User: The target is the type III secretion chaperone SycN, from a Gammaproteobacteria bacterium.

Target sequence: MIEPGPDWWRAALADFGAGLGFADARAWTGDVLNLAVEEGKYLIDVERTGETVVLAVLRRAPVAEVEAKARLLLRATGFEHDHPFFLQAGLKGADVLVLAARVERAQSRGLFDALGLILGIYADMGL

Starting nanobody, numbered sequentially: QVQLQESGGGLVQAGGSLRLSCAASGITGPIATMAWYRQTPGKQRERIAIITFSGSPSYVDSVKGRFTISRDDAKNTMYLQMNSLIPEDTAVYYCNLLIIRRLNPDPFWGRGTQVTVSS

Predicted starting complex, target first:
Amino acid sequence: MIEPGPDWWRAALADFGAGLGFADARAWTGDVLNLAVEEGKYLIDVERTGETVVLAVLRRAPVAEVEAKARLLLRATGFEHDHPFFLQAGLKGADVLVLAARVERAQSRGLFDALGLILGIYADMGL
Amino acid sequence: QVQLQESGGGLVQAGGSLRLSCAASGITGPIATMAWYRQTPGKQRERIAIITFSGSPSYVDSVKGRFTISRDDAKNTMYLQMNSLIPEDTAVYYCNLLIIRRLNPDPFWGRGTQVTVSS
């Protein structure tokens, strides 16, 4: 049996879904949301643990380019950028880039902002 | 179809100010981010300011405190107020929008506007 999430979490999911334009986002429940973009372009994972939310976007890169792309992600998330969310870059396996935002409860109404920032970073590197 | 029109570029003396505008038309979904980039010959294009859907701005260190990004959603227009200009700010400035439609990011670019700061 899935417990309903706290009110702040349900509000955060509703805002996120509204930003994405999904009419049925109010039906989203549980602590984990996985959204796959058709054609395998990227996967959006959203997970709440207590009062912390991690929004991650996973994107496959060609193996020949993955090291260079990972270095670009590290620069984009580095200390010289004043991002509104704490961003972390990573690599899963040989060729999956990961860019994640850590979103605390106080910022939870801004999940769509975090997604936009992450997707913008990928778009800058041609992804 | 989304179209972007930059304006406000030109020649200015060091220490002066300019305000760039980027007017968007044909918008078909929420604008996730709006950003300004600049590029000088022989260098990589650099994002210098970005503002989120909710209006949270951020900047690279080289312009922080001197430049201010803003958006006017009623006019679908983004602005860059550039103060205390120095010759190193000379570049072509591009506006950029990111629209997310059904989970797909869709970036749009302006054609650029020249800013020249004379000493």

Advisor: All structures and binding outcomes here come from computation, not from experiment.

User: What do S56L and N104R do to the nanobody?

Advisor: Predicted binding is stronger. In CDR2, S56 rests against target P84, and L56 reaches F85 too, plausibly because leucine offers these rings more nonpolar surface. In CDR3, residue 104 only grazes the target before and after. Neither edit is tested alone, and both enter the incumbent, the best design so far.

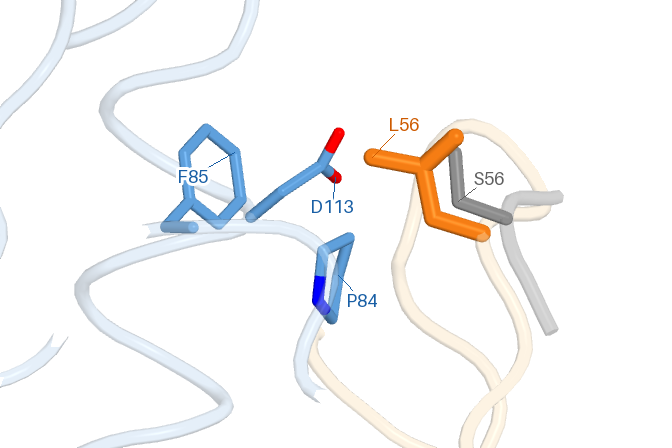
S56L beside target P84, F85 and D113, with the old side chain gray, the new one orange and target residues blue. Only one of the repeated predictions is pictured each time, with dashes for its possible hydrogen bonds; some don't hold up in repeat predictions, and the text doesn't count them.

User: What about Y59K with L103F?

Advisor: Predicted binding is essentially unchanged, so the incumbent stays. In CDR3, F103 covers the same hydrophobic patch as leucine: target L20, F22, L35 and V37. In CDR2, K59 makes a backbone hydrogen bond to target D82, which Y59 only brushes, but this brings no net gain.

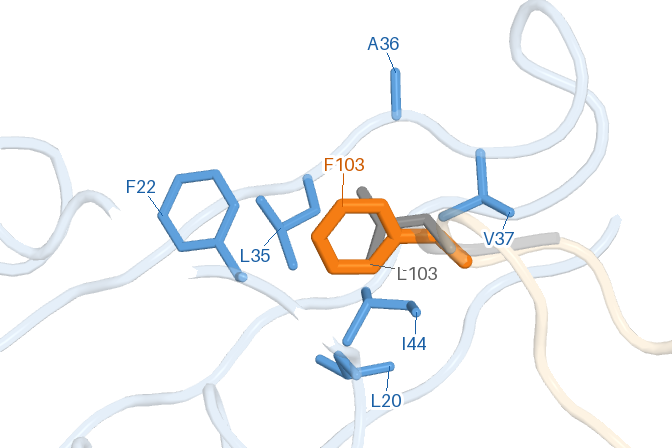
L103F among target L20, F22, L35 and V37.

User: And A32P, in CDR1?

Advisor: Computed binding goes down sharply, and the edit is dropped. A32 lies against target F112, whereas the proline design has no reliable pose. Proline restricts the backbone and removes its NH, which may disturb the loop.

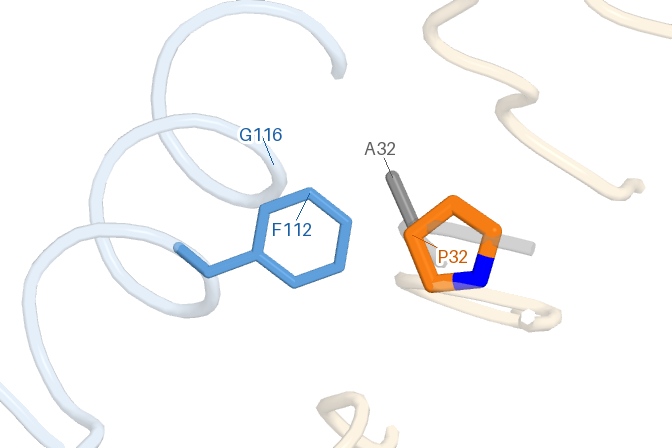
A32P near target F112 and G116.

User: How does S54R with S58P fare?

Advisor: This design is expected to be a much weaker binder, with no dependable pose, and is set aside. S54 hydrogen-bonds to target D113 through both backbone and side chain, while S58 skims target D82, H83 and P84. Arginine may be too bulky to replace that serine despite its complementary charge, or proline may distort CDR2.

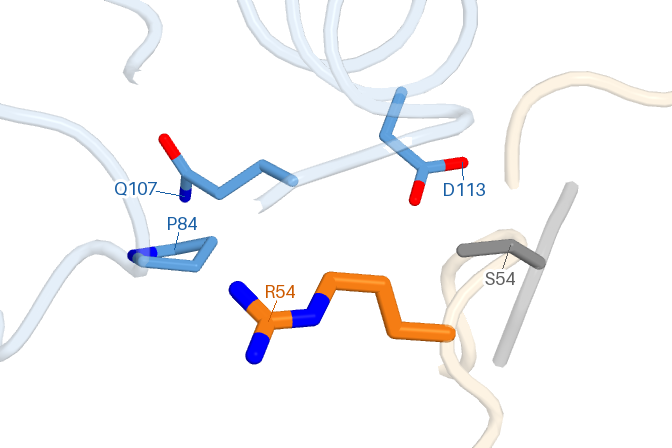
S54R with target P84, Q107 and D113.

User: What happens with T33L?

Advisor: Predicted binding is improved, and this becomes the incumbent. Both side chains at this CDR1 position contact G116 on a target helix. Glycine leaves room that a larger nonpolar neighbor may fill better. Contacts also shift elsewhere: binder R47 trades its salt bridge with target D124 for packing there and a hydrogen bond to the target G120 backbone.

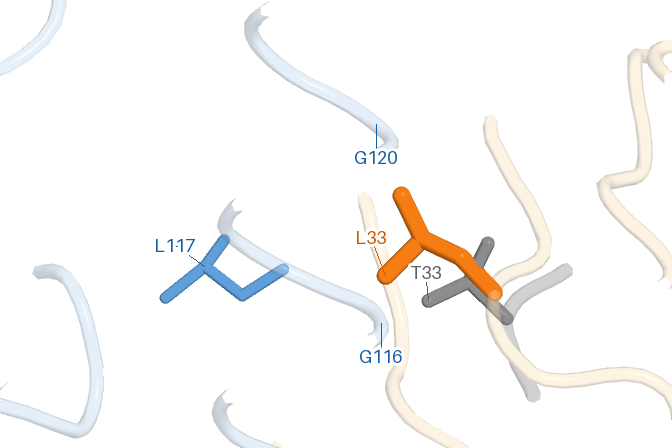
T33L facing target G116, L117 and G120.

User: What does P30S do in CDR1?

Advisor: Computed binding stays about level, and the edit is not kept. Serine retains proline's contact with target F112 and adds a hydrogen bond to the target G19 backbone. Losses elsewhere, including binder I50 against target L117, may offset that.

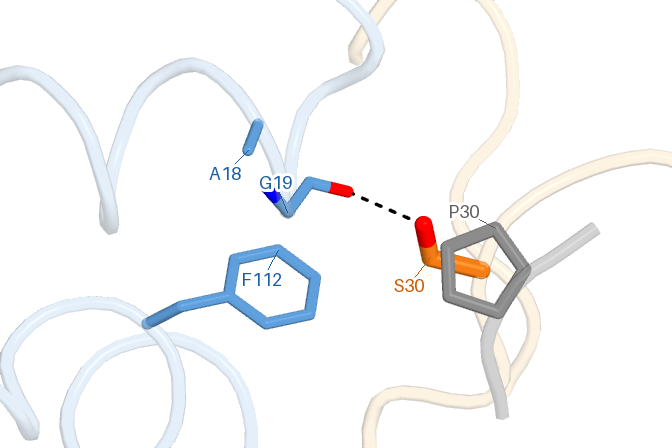
P30S near target A18, G19 and F112.

User: How about S58G and P105L?

Advisor: The pair is predicted to boost binding, and both edits join the incumbent. In CDR3, P105 touches only target Y42, while L105 also meets V37, E38 and L119 and hydrogen-bonds to E38 through its backbone. Binder L103 gains a backbone bond to target E38 as well. G58 gives up serine's hydrogen bonds to target D82 and H83. Leucine's reach and available NH suggest an explanation, though its effect is not isolated.

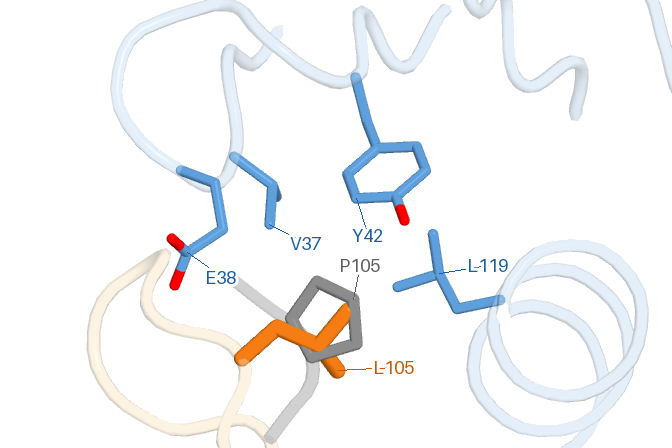
P105L with target V37, E38, Y42 and L119.

User: What comes of R102G with L103V?

Advisor: Predicted binding is weaker, so neither is adopted. The backbone bonds persist, from binder 102 to target L20 and from binder 103 to target E38. However, the shorter valine loses leucine's packing against target F22 and V37. That is a plausible cost, and glycine may also loosen CDR3.

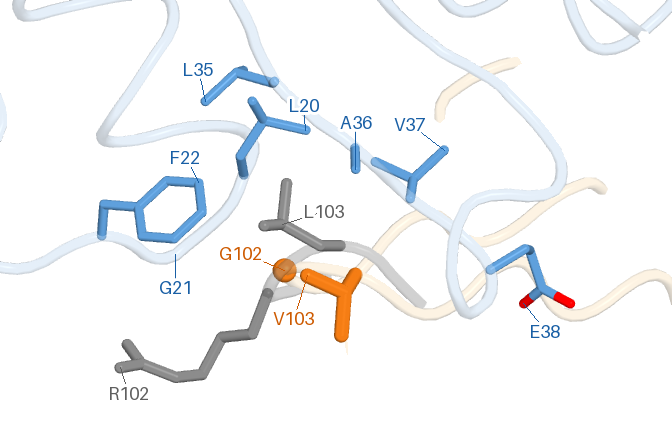
R102G and L103V beside target L20, F22, V37 and E38.

User: And F53I with S54L?

Advisor: Predicted binding is greatly reduced, and no trustworthy pose emerges. The incumbent keeps F53, which lies against target F112 and, like S54, bonds to target D113 through its backbone. The edits remove an aromatic ring and a hydroxyl, and leaving that aspartate beside a nonpolar side chain is probably unfavorable.

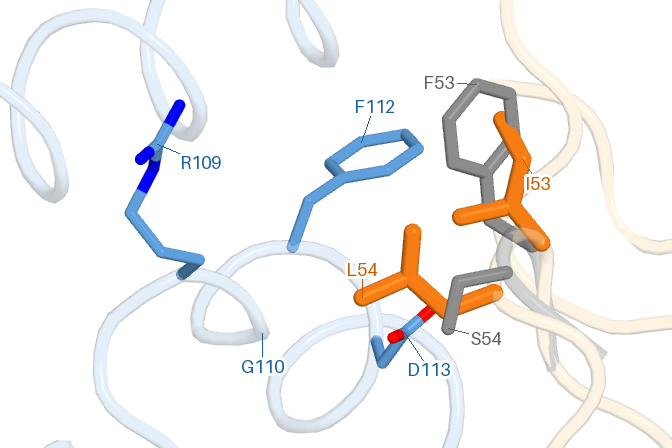
F53I and S54L laid onto the earlier design's pose, near target R109, F112 and D113.

User: What about T52I with S54T?

Advisor: Computed binding goes down steeply, the pose is uncertain, and both edits are discarded. Binder T52 and S54 each hydrogen-bond to target D113. Isoleucine has no hydroxyl to offer, and threonine keeps one but adds a methyl that could crowd the turn. Either change could be responsible.

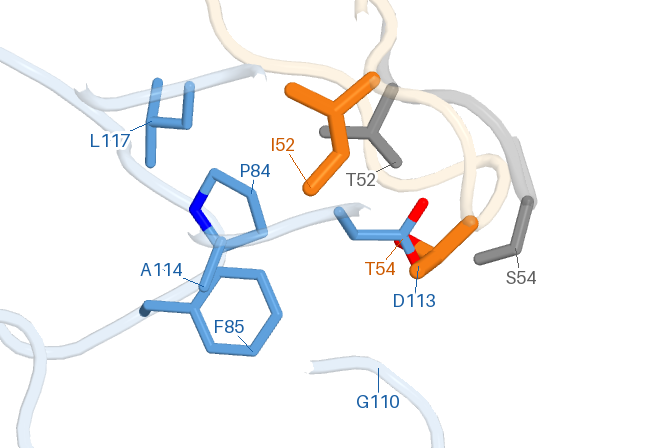
T52I and S54T laid onto the earlier design's pose, around target D113, A114 and L117.

User: What is the effect of A32S?

Advisor: Predicted binding is about the same, and alanine stays. Serine is similarly small and still touches target F112. Elsewhere, binder F53 and S54 pick up target R109, while binder L98 loses target L119, with no net benefit.

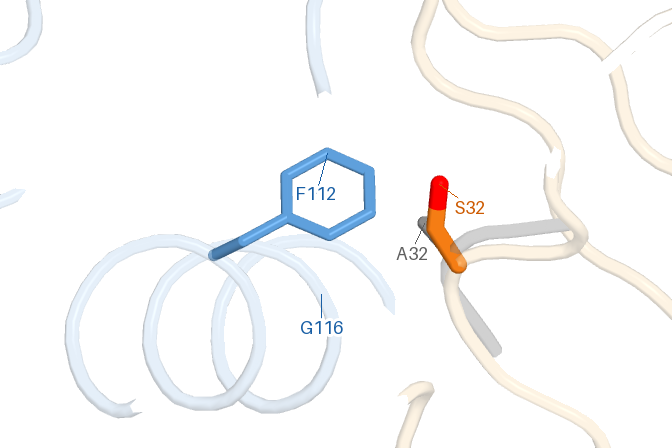
A32S beside target F112 and G116.

User: How do P30H and I50K turn out?

Advisor: They are predicted to diminish binding greatly and are not retained. H30 keeps target F112 and adds a hydrogen bond to the target A18 backbone. In CDR2, K50 still touches target L117 and bonds to H81 and H83, but binder Y59 loses its backbone bond to target D82. Partly burying a charge in place of isoleucine may cost more than the new bonds return.

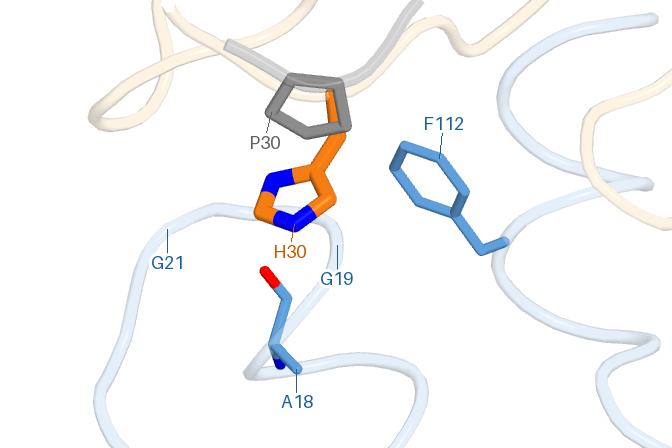
P30H near target A18, G19 and F112.

User: What does A32P do on the present incumbent?

Advisor: Predicted binding is reduced, so A32 remains. This time a pose holds, with proline touching target F112 as alanine does. The contacts do not explain the decline, though backbone strain would fit both proline results.

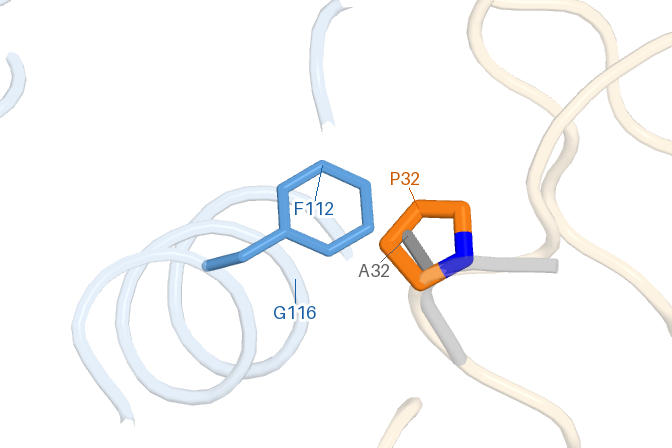
A32P alongside target F112 and G116.

User: And P30N with A32V?

Advisor: Computed binding hardly moves, and the incumbent stands. N30 exchanges contact with target F112 for hydrogen bonds to the target backbone at A18 and G19. V32 keeps F112 and reaches target G116, which binder L33 now loses, so contacts seem mostly redistributed.

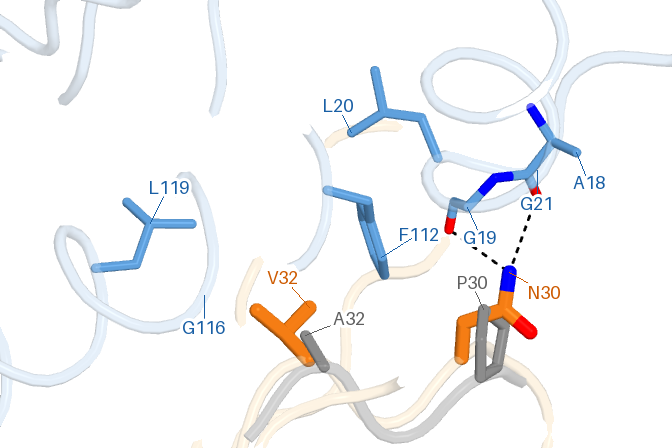
P30N and A32V with target A18, G19, F112 and G116.

User: What happens with I50R and F53M?

Advisor: The design is expected to be a far weaker binder and is not carried forward. M53 preserves phenylalanine's contacts with target F112 and D113. R50 still meets target L117 and bonds to the D82 backbone, but binder L56 loses target F85 and binder Y59 loses its bond to target D82. As with lysine, a long charged residue at 50 may unsettle this region, though neither is tested alone.

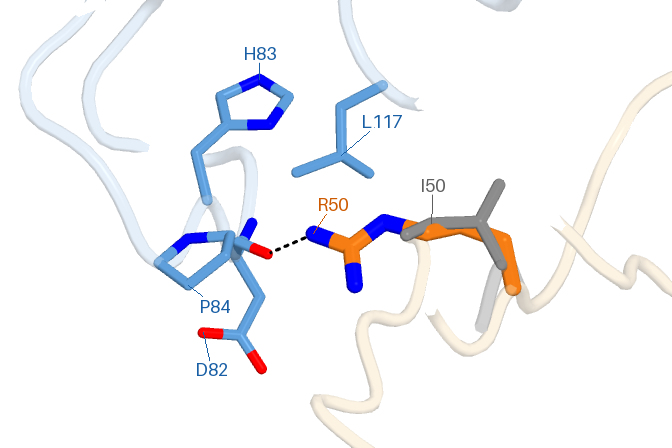
I50R among target D82, H83, P84 and L117.

User: How does P30S fare on this incumbent?

Advisor: Predicted binding is again effectively unchanged, so proline stays. Serine holds on to target F112 and bonds to the target G19 backbone. The added bond may merely replace one made with water.

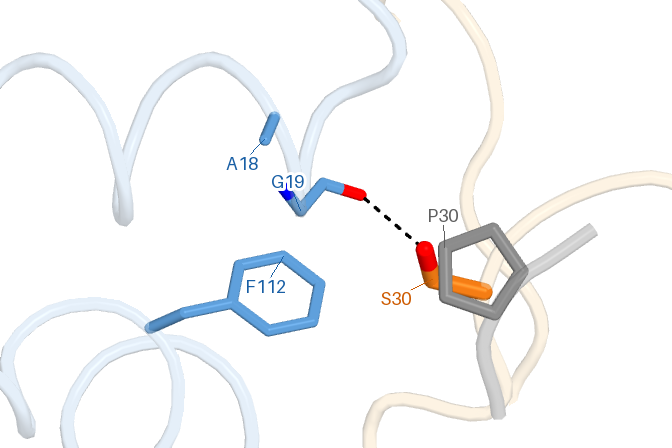
P30S beside target A18, G19 and F112.

User: What about R102L?

Advisor: Computed binding holds roughly steady, and arginine is kept. Leucine preserves the backbone bond to target L20 and adds packing on target G21 and F22, while binder I100 loses target F112. This suggests the position does not need its charge.

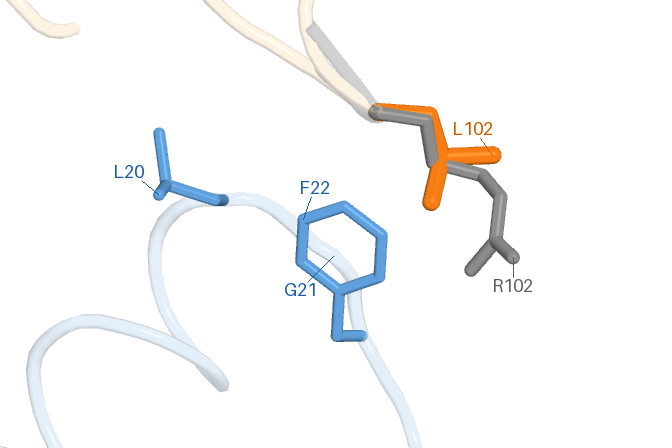
R102L with target L20, G21 and F22.

User: And P57W with R104H?

Advisor: Predicted binding is weaker, leaving the incumbent in place. In CDR2, tryptophan only skims target D82 and P84, as proline does. R104 grazes target E38, and H104 grazes E38 and E39. These faint contacts do not explain the result, though lost rigidity at 57 or less positive charge near the glutamates could contribute.

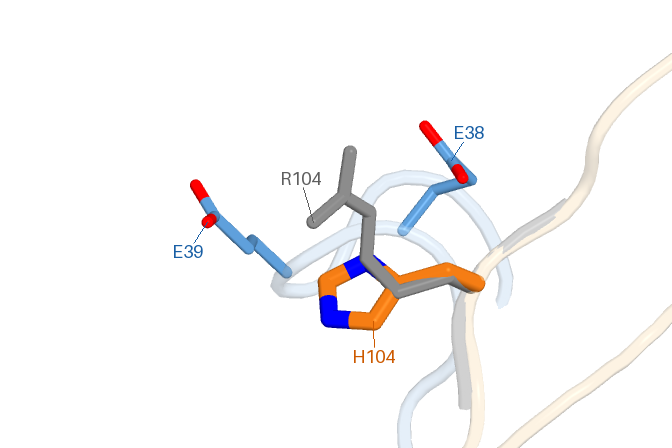
R104H near target E38 and E39.

User: Which design is best overall?

Advisor: It is the one carrying T33L, S56L, S58G, N104R and P105L. Its predicted binding is much stronger than the starting nanobody's, and its interface is modelled with confidence.

Final sequence: QVQLQESGGGLVQAGGSLRLSCAASGITGPIALMAWYRQTPGKQRERIAIITFSGLPGYVDSVKGRFTISRDDAKNTMYLQMNSLIPEDTAVYYCNLLIIRRLRLDPFWGRGTQVTVSS

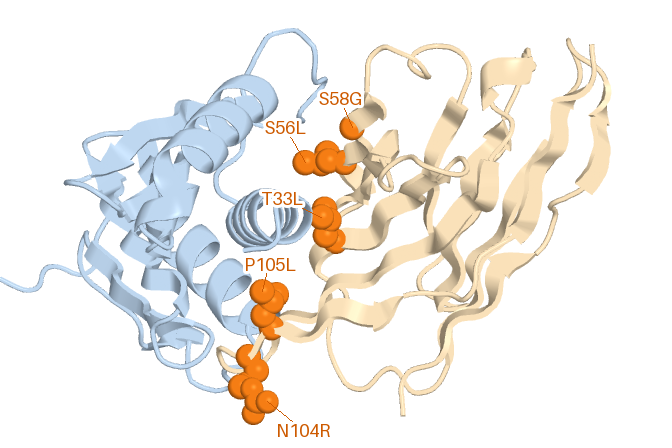
The whole final complex, with the target pale blue, the binder pale orange and side chains that differ from the start as orange spheres.

User: What does this target want from a binder?

Advisor: The predictions favor nonpolar coverage of the target helix from F112 to L119, supplied by binder A32, L33, I50, F53, L98 and I100. Leucine at 33 is the only improvement isolated to one edit. Leucine also appears to suit binder 56, against target P84 and F85, and binder 105, against target V37, Y42 and L119. Binder 103 seems to need a large hydrophobic side chain for target F22 and V37.

On the polar side, they favor keeping the small hydroxyl residues T52 and S54 at target D113, binder Y37 at target D124, and CDR3's backbone bonds to target L20 and E38. Binder 30 tolerates serine, 32 serine, and 102 leucine, without predicted gain.

They disfavor proline at binder 32. With less certainty, because the edits come in pairs, they also argue against lysine or arginine at 50, replacing T52 or S54, and shrinking 102 and 103 together.